# Side-chain swaps in a minibinder for a chemoreceptor zinc-binding domain

The binder covers a largely helical surface of a chemoreceptor zinc-binding domain-containing protein from Cytophagales, where exposed valine and leucine side chains lie among polar and charged ones. All structures and binding outcomes here are computed, and none is measured.

Target: MSNELKQDFETATVKHLLFKSKLRSFLHGSNTDEAPIRDPEVCLLGQWIRNHGLPVYGQLRETQQLDRQHRLVHQVASRLMDLKLAGRSEEALAGFAEIEAVSEKIVLLLQTMQQKLRNGA

Starting 92-residue minibinder: NNPSMRRIALAALRVFVRHMRRRAARGPLSRASRRAFDEALAFLRRNAPEALEDEDEEEDPRVVNRILSLDDIAALNPSEMKFLYEEIMRRA

This is the structural model for those sequences.
């Protein structure tokens, strides 16, 4: 299996980490654009899932799970941003643990997809 | 251990610093922009000093562009860039 497969899943992983980084920055008080954090359609990983992941890798069960976890992580993020804007910053920061948990699942799903495709599954 | 992730993190940080330098060259920076630039350089010096030493041929920023556009990186504030670097390096 070529470097193309590896690069594809590295791309998806980094796009997810960008989302996570923007959310963390927002929760720590930075002035950052909310749309890529709140809207899965604006999120770069969301665009990758819709335009590439589902069409190309949709035969894998993990691709469907990835789409679900990605939508979940944006729902959680939106809730934390609302808490931050309501002045409940400590509660919002404490809630980042749920982002970490869902993000771990997203990264693991991407790794599992890559592994299955490399092994011919 | 993923050497590609290390390369991606360093390339993104270099693109960010280069963008800030070009912004500074176009005219005086606001106080906030100067602080952001100084913080980015201090961060790079502390966490990725090899990025300051690898100026061979001024690495084409297109290396990282396959993953994140130059506009996406250029739009980051220093806090976002710091967290992005940290997150990518956790996977390195």
């Amino acid at each position: 299996m070529s470097n193309e497969l590896k690069q594809d899943f590295e791309t998806a992983t980094v796009k997810h980490l960008l989302f996570k980084s923007k959310l963390r920055s927002f929760l720590h008080g930075s002035n950052t654009d909310e749309a890529p954090i709140r809207d899965p359609e604006v999120c770069l990983l969301g665009q990758w899932i819709r335009n590439h992941g589902l069409p190309v890798y949709g035969q894998l069960r993990e691709t469907q799970q990835l789409d679900r976890q990605h939508r979940l992580v944006h729902q959680v993020a939106s809730r934390l941003m609302d808490l931050k804007l309501a002045g409940r910053s400590e509660e919002a920061l404490a809630g980042f643990a749920e982002i970490e948990a869902v993000s771990e699942k997203i990264v693991l799903l991407l790794q599992t997809m890559q592994q299955k495709l490399r092994n011919g599954a | 251990n993923n050497p590609s992730m290390r390369r991606i993190a360093l390339a993104a940080l270099r693109v960010f610093v280069r963008h800030m330098r070009r912004r500074a060259a176009r005219g005086p920076l606001s106080r906030a922009s100067r602080r952001a630039f100084d913080e980015a350089l201090a961060f790079l010096r502390r966490n990725a000093p090899e990025a300051l030493e690898d100026e061979d041929e001024e690495e084409d920023p297109r290396v990282v562009n396959r993953i994140l556009s130059l506009d996406d990186i250029a739009a980051l504030n220093p806090s976002e860039m710091k967290f992005l670097y940290e997150e990518i390096m956790r996977r390195a």

Initially, binder M5, I67, L68 and L84 cover the nonpolar strip formed by target V14, L17 and L18, while binder E87 forms salt bridges with target K20 and R24. Each step makes one or more swaps in the template, the best design so far, and is judged against it.

## K82R and E86L

With K82R and E86L, predicted binding is impaired. Both positions lie in binder helix 5, and neither holds a steady target contact before or after. Binder F83 loses a backbone hydrogen bond to target S21, but any link to the swaps is indirect.

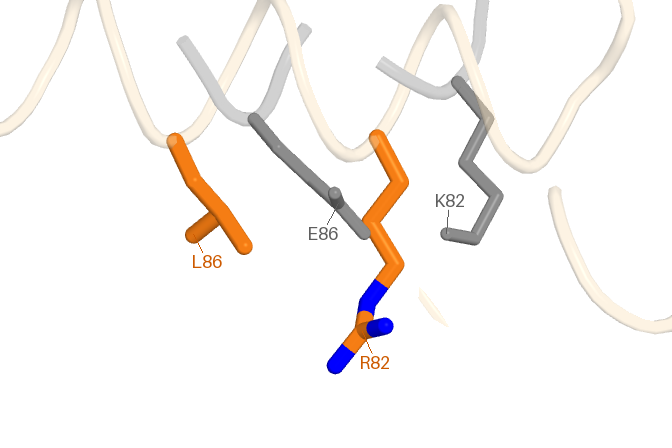
K82R and E86L, with no target residue near enough to draw; close-ups show old side chains in gray, new ones in orange and target residues in blue. The close-ups each come from a single predicted structure, whose polar contacts are dashed; the discussion ignores those that don't recur across predictions.

## L13A

The L13A variant is a weaker predicted binder than the template. Neither leucine nor alanine at this helix 1 position engages the target. Binder M5 loses touch with target T13, but the contacts offer no clear cause.

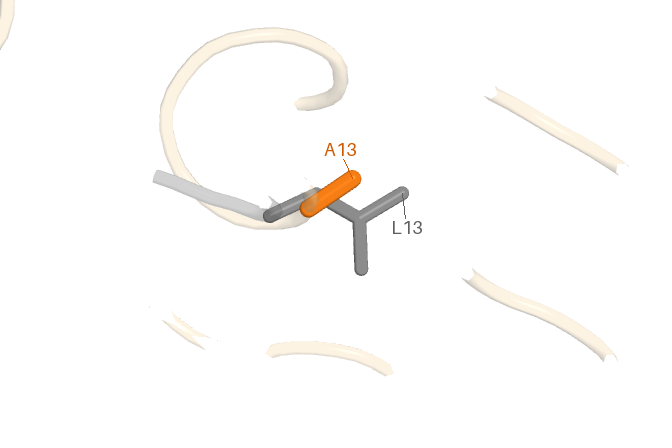
L13A, with the old binder overlaid on the new pose and no target residue within drawing range.

## S4Y

S4Y reduces modelled engagement with the target. The serine in binder helix 1 hydrogen-bonds to target K6, whereas tyrosine rests against target Q7 and E10. The bulky ring may suit this polar edge less well than a small hydroxyl side chain.

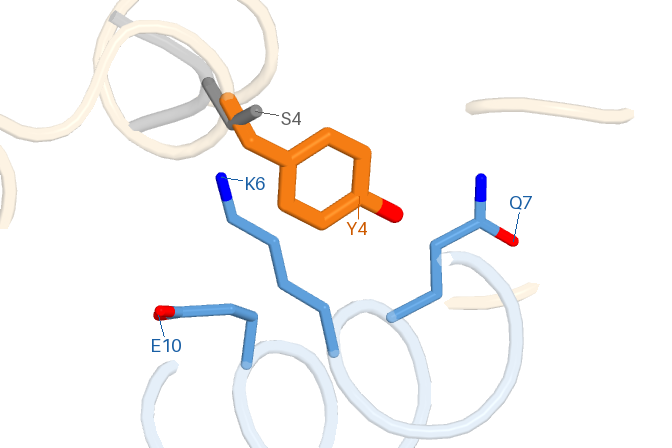
S4Y beside target K6, Q7 and E10.

## M5Q

In the model, M5Q binds much more weakly. Methionine in binder helix 1 lies across target E10, T13 and V14, while glutamine only grazes target V107 and Q111, and the pose shifts. A polar amide probably cannot replace the flexible, nonpolar chain as an anchor.

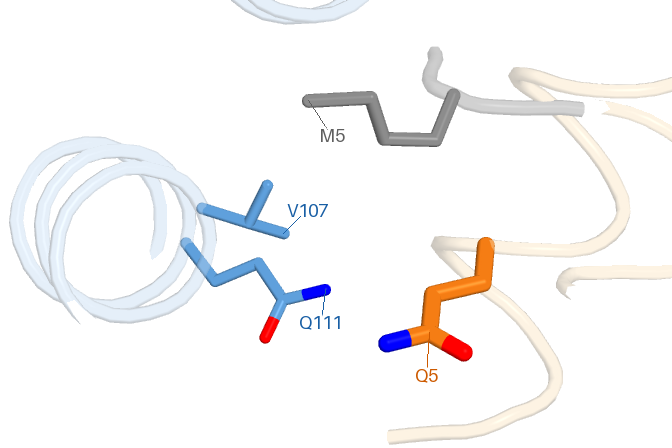
M5Q near target V107 and Q111, with the old binder overlaid on the new pose.

## A40F and R90K

The A40F and R90K variant outperforms the template in predicted binding and replaces it. Position 40, in binder helix 2, stays off the interface. In helix 5, R90 pairs with target E100 but sits near the positive target residues K20 and R24; lysine makes no steady contact. Binder I67 and L68 gain contacts with target K15. Relief of repulsion may contribute, although neither swap is isolated.

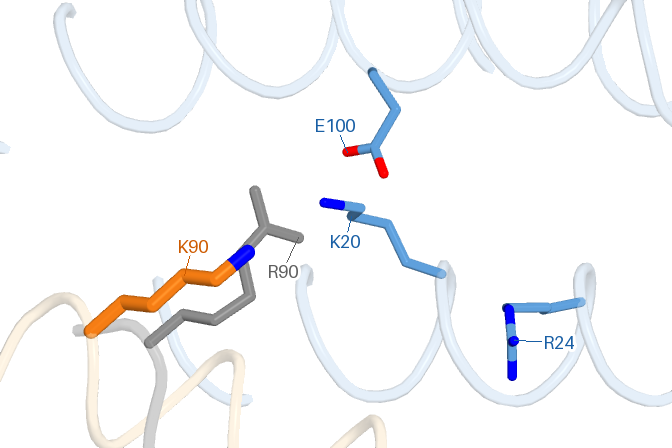
R90K with target K20, R24 and E100.

## I67Y, L68F and R91Q

If the binder takes on I67Y, L68F and R91Q, its expected engagement falls sharply. In helix 3, Y67 lacks the isoleucine's backbone hydrogen bond to target K15, and F68 only brushes target V14 and L18, which leucine covers. Q91, in helix 5, trades a salt bridge with target E104 for a hydrogen bond to target Q111. The rings may fit the strip poorly, but the effects are inseparable.

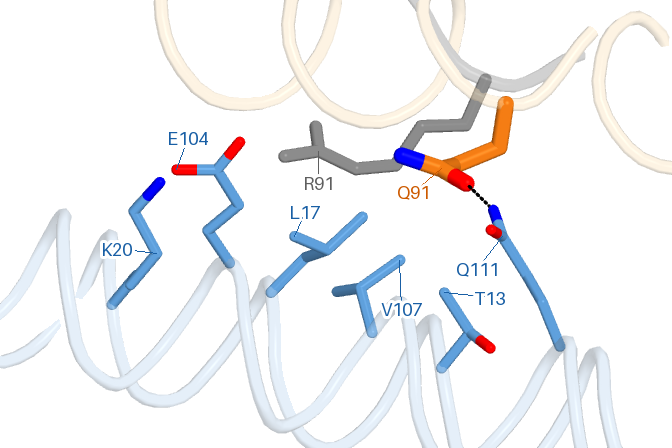
R91Q among target T13, L17, K20, E104, V107 and Q111.

## E87K

Predicted binding is severely impaired by E87K. The glutamate in binder helix 5 pairs with target K20 despite lying near target E100. Lysine keeps the contact with target L17 and pairs with E100, but brings positive charge beside K20. This suggests that complementing K20 matters more than complementing E100.

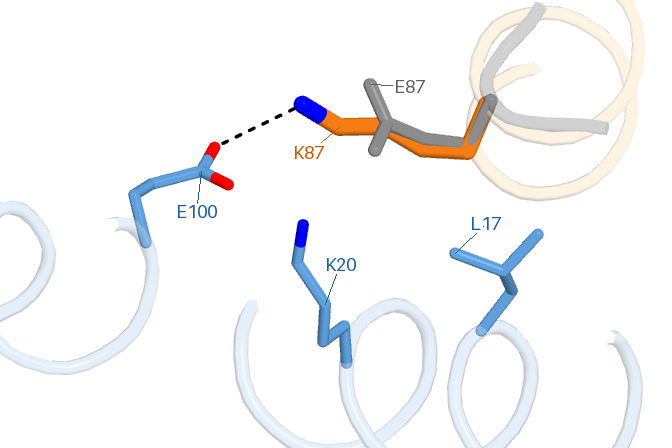
E87K with target L17, K20 and E100.

## N2D, F83L and L84M

Together, N2D, F83L and L84M give a weaker predicted binder. In the binder's opening loop, D2 exchanges a hydrogen bond with target E10 for contacts with target Q7 and T11. In helix 5, F83 spans target K20, S21, R24 and F96, but leucine reaches only R24, and M84 leaves target L17 for S21. Reduced coverage is a plausible cause.

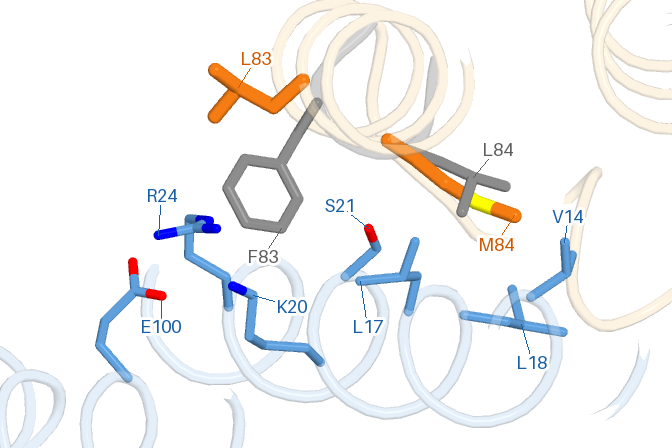
L84M and F83L with target V14, L17, L18, K20, S21, R24 and E100.

## E39A

E39A improves modelled engagement and is carried into the template. Neither side chain at this position in binder helix 2 steadily touches the target, so the contacts leave the gain unexplained.

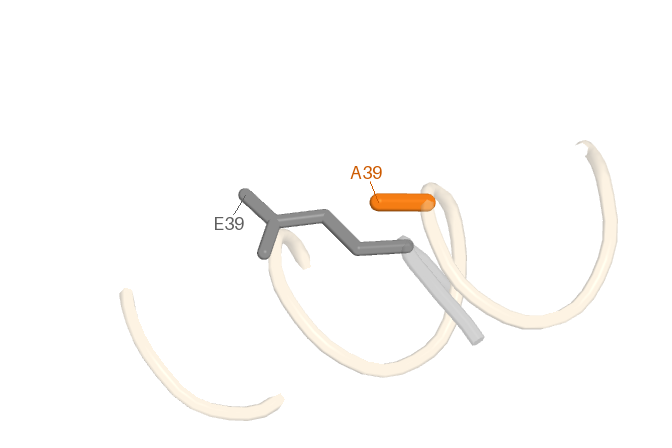
E39A, with no target residue close enough to show.

## F16Y, K82R and E86L

Modelled with F16Y, K82R and E86L, the binder seems about as effective as the template, which stays in place. Position 16 in helix 1, like the two helix 5 positions, has no steady target contact in either form. The earlier penalty with K82R and E86L does not recur in this setting.

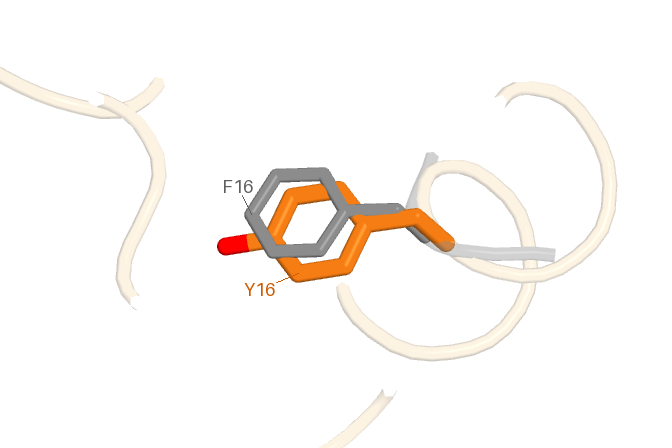
F16Y, with no target residue in range.

## L68F and E80L

The L68F and E80L variant underperforms the template in predicted binding. Binder F68 keeps target L18 but loses V14. In helix 5, E80 makes a salt bridge with target R24 and a backbone hydrogen bond with target S21; leucine lies against target S21, K22 and S25 with neither bond. The pose shifts, and either swap could be responsible.

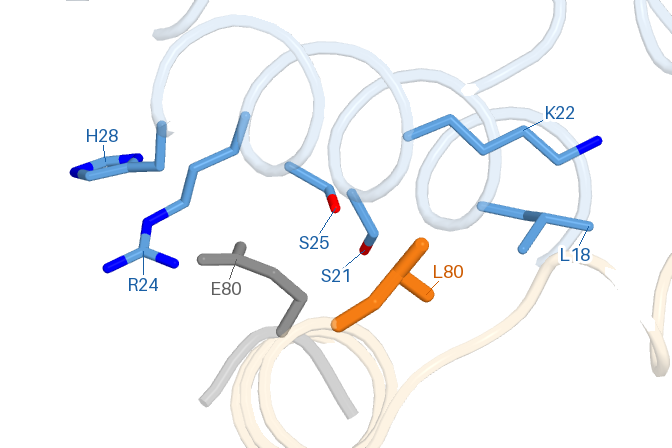
E80L with target L18, S21, K22, R24, S25 and H28.

## L68V and E87L

With L68V and E87L, engagement is expected to suffer greatly. The shorter binder V68 scarcely reaches target V14 and L18. Binder L87 touches target L17 and K20 but cannot form the salt bridge. Both lost reach and lost charge pairing may count.

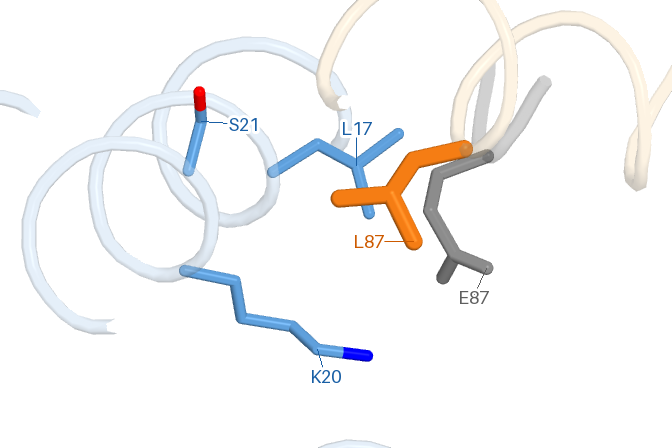
E87L beside target L17, K20 and S21.

## L13A, P61I and K82R

Predicted binding improves with L13A, P61I and K82R, and all three enter the template. None contacts the target steadily, including position 61 in binder helix 3. Binder N2 gains hydrogen bonds to target K6 and E10, and binder S4 to K6, suggesting an indirect effect. P61I is the only swap not tried before, but the template has also changed, so it cannot take sole credit.

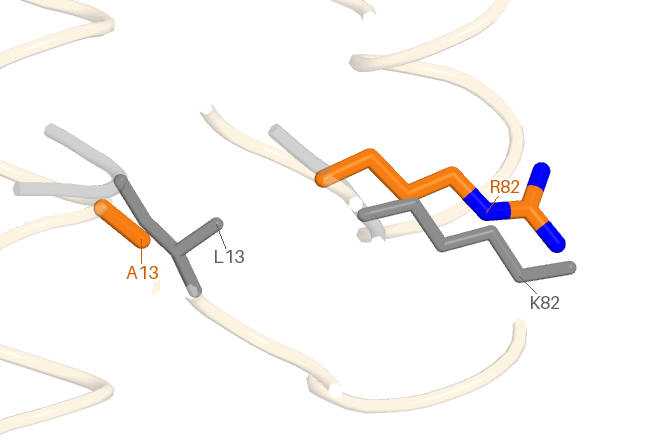
L13A and K82R, with no target residue near enough to appear.

## D72H, L84W and E87V

The D72H, L84W and E87V variant is a far weaker predicted binder. H72, in binder helix 4, extends from target L18 to K22 and L44, and binder W84 adds target V14 and S21. However, binder V87 loses the salt bridge to target K20, and binder N2 and S4 lose hydrogen bonds. Broader contact apparently does not compensate.

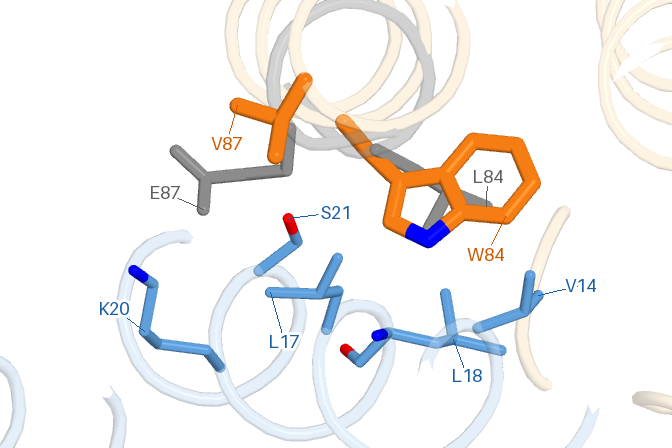
L84W and E87V with target V14, L17, L18, K20 and S21.

## N2Y, D72Q and F83M

N2Y, D72Q and F83M greatly reduce modelled engagement. Binder Y2 lies against target K6 and E10 without the asparagine's hydrogen bonds, and binder S4 loses its bonds to both. Binder Q72 moves from target L18 to L44, and binder M83 from target K20 toward S25. The lost polar network is one possible cause.

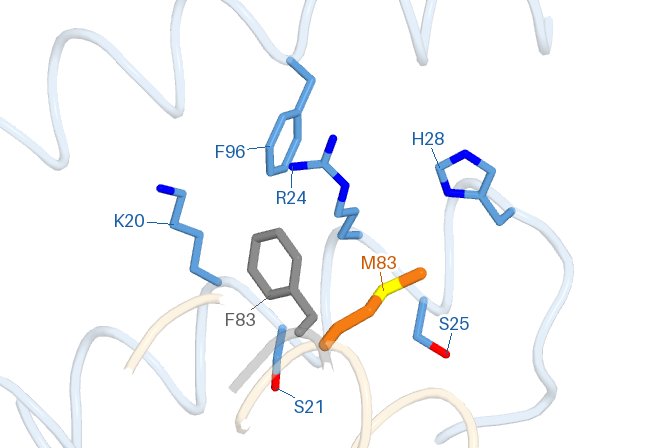
F83M with target K20, S21, R24, S25, H28 and F96.

## N2F, E80Q and E87L

In the model, N2F, E80Q and E87L make a much weaker binder. Binder Q80 preserves the glutamate's hydrogen bonds to target S21, S25 and T32. Binder F2 gives up the bonds to target K6 and E10, and binder L87 the salt bridge to target K20, making these two the likelier causes.

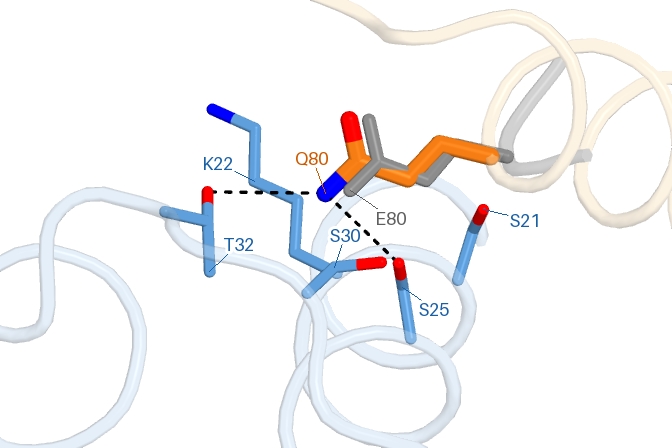
E80Q with target S21, K22, S25, S30 and T32.

## I88Y and R91F

The I88Y and R91F variant falls far below the template in predicted binding. In binder helix 5, Y88 reaches target L17 as well as V14, while F91 adds target V107 and removes a positive charge near target K20. These changes look favorable locally, but binder N2 and S4 lose hydrogen bonds, perhaps because the rings alter how the binder sits.

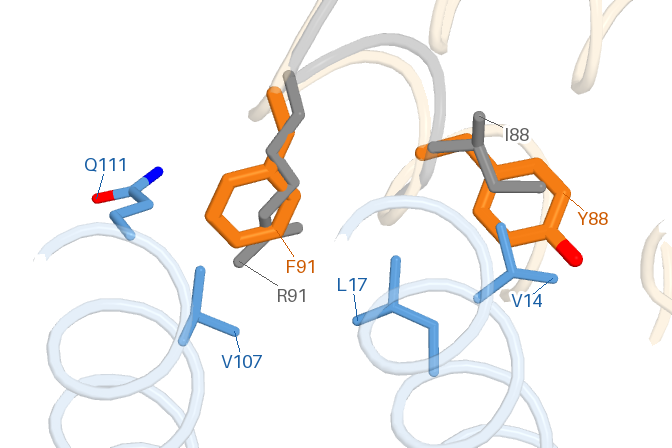
R91F and I88Y with target V14, L17, V107 and Q111.

## I8R, E80S and L84T

With I8R, E80S and L84T, engagement is expected to be strongly impaired. R8, in binder helix 1, gains a salt bridge to target E10. Of the glutamate's partners, binder S80 keeps only target S25, and binder T84 abandons target L17 and L18 for a hydrogen bond to S21. Uncovering these leucines may outweigh the new bonds.

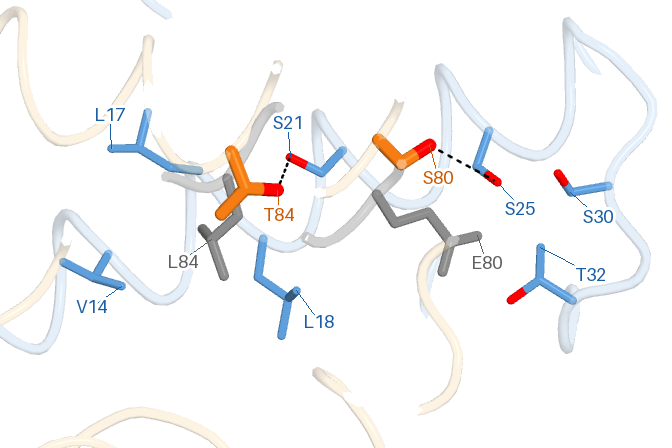
E80S and L84T with target V14, L17, L18, S21, S25, S30 and T32.

## What the target wants from a binder

The best design carries L13A, E39A, A40F, P61I, K82R and R90K. It is predicted to bind far better than the start, with a confidently modelled interface.

Final sequence: NNPSMRRIALAAARVFVRHMRRRAARGPLSRASRRAFDAFLAFLRRNAPEALEDEDEEEDIRVVNRILSLDDIAALNPSEMRFLYEEIMKRA

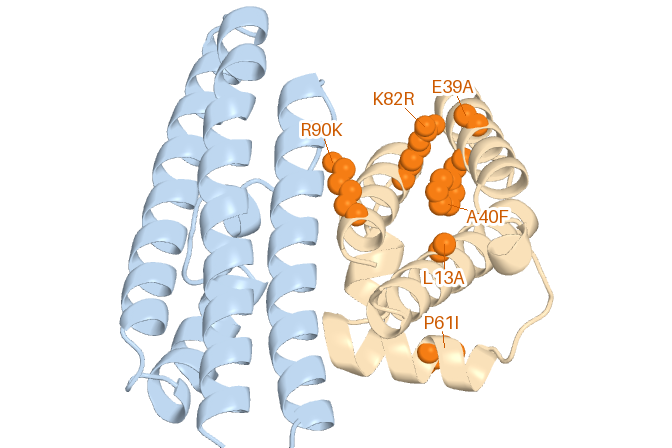
The final complex, with the target pale blue, the binder pale orange and side chains changed from the start as orange spheres.

None of the retained residues steadily touches the target, so the gains appear indirect. At the interface, the predictions favor nonpolar, nonaromatic side chains at binder M5, I67, L68, L84 and I88, covering target V14, L17 and L18. They favor glutamate at binder 87 opposite target K20, and the F83 ring across target K20, S21 and R24. At the edges they favor hydrogen bonding, from small polar binder N2 and S4 to target K6 and E10, and from a long polar side chain at binder 80 to target S25 and T32.

The predictions argue against removing or reversing the charge at binder 87, putting polar or shorter residues over the nonpolar strip, and adding aromatic bulk there or at binder 2 and 4. Single swaps support these preferences at binder positions 4, 5 and 87; the rest come from combined swaps and are less certain.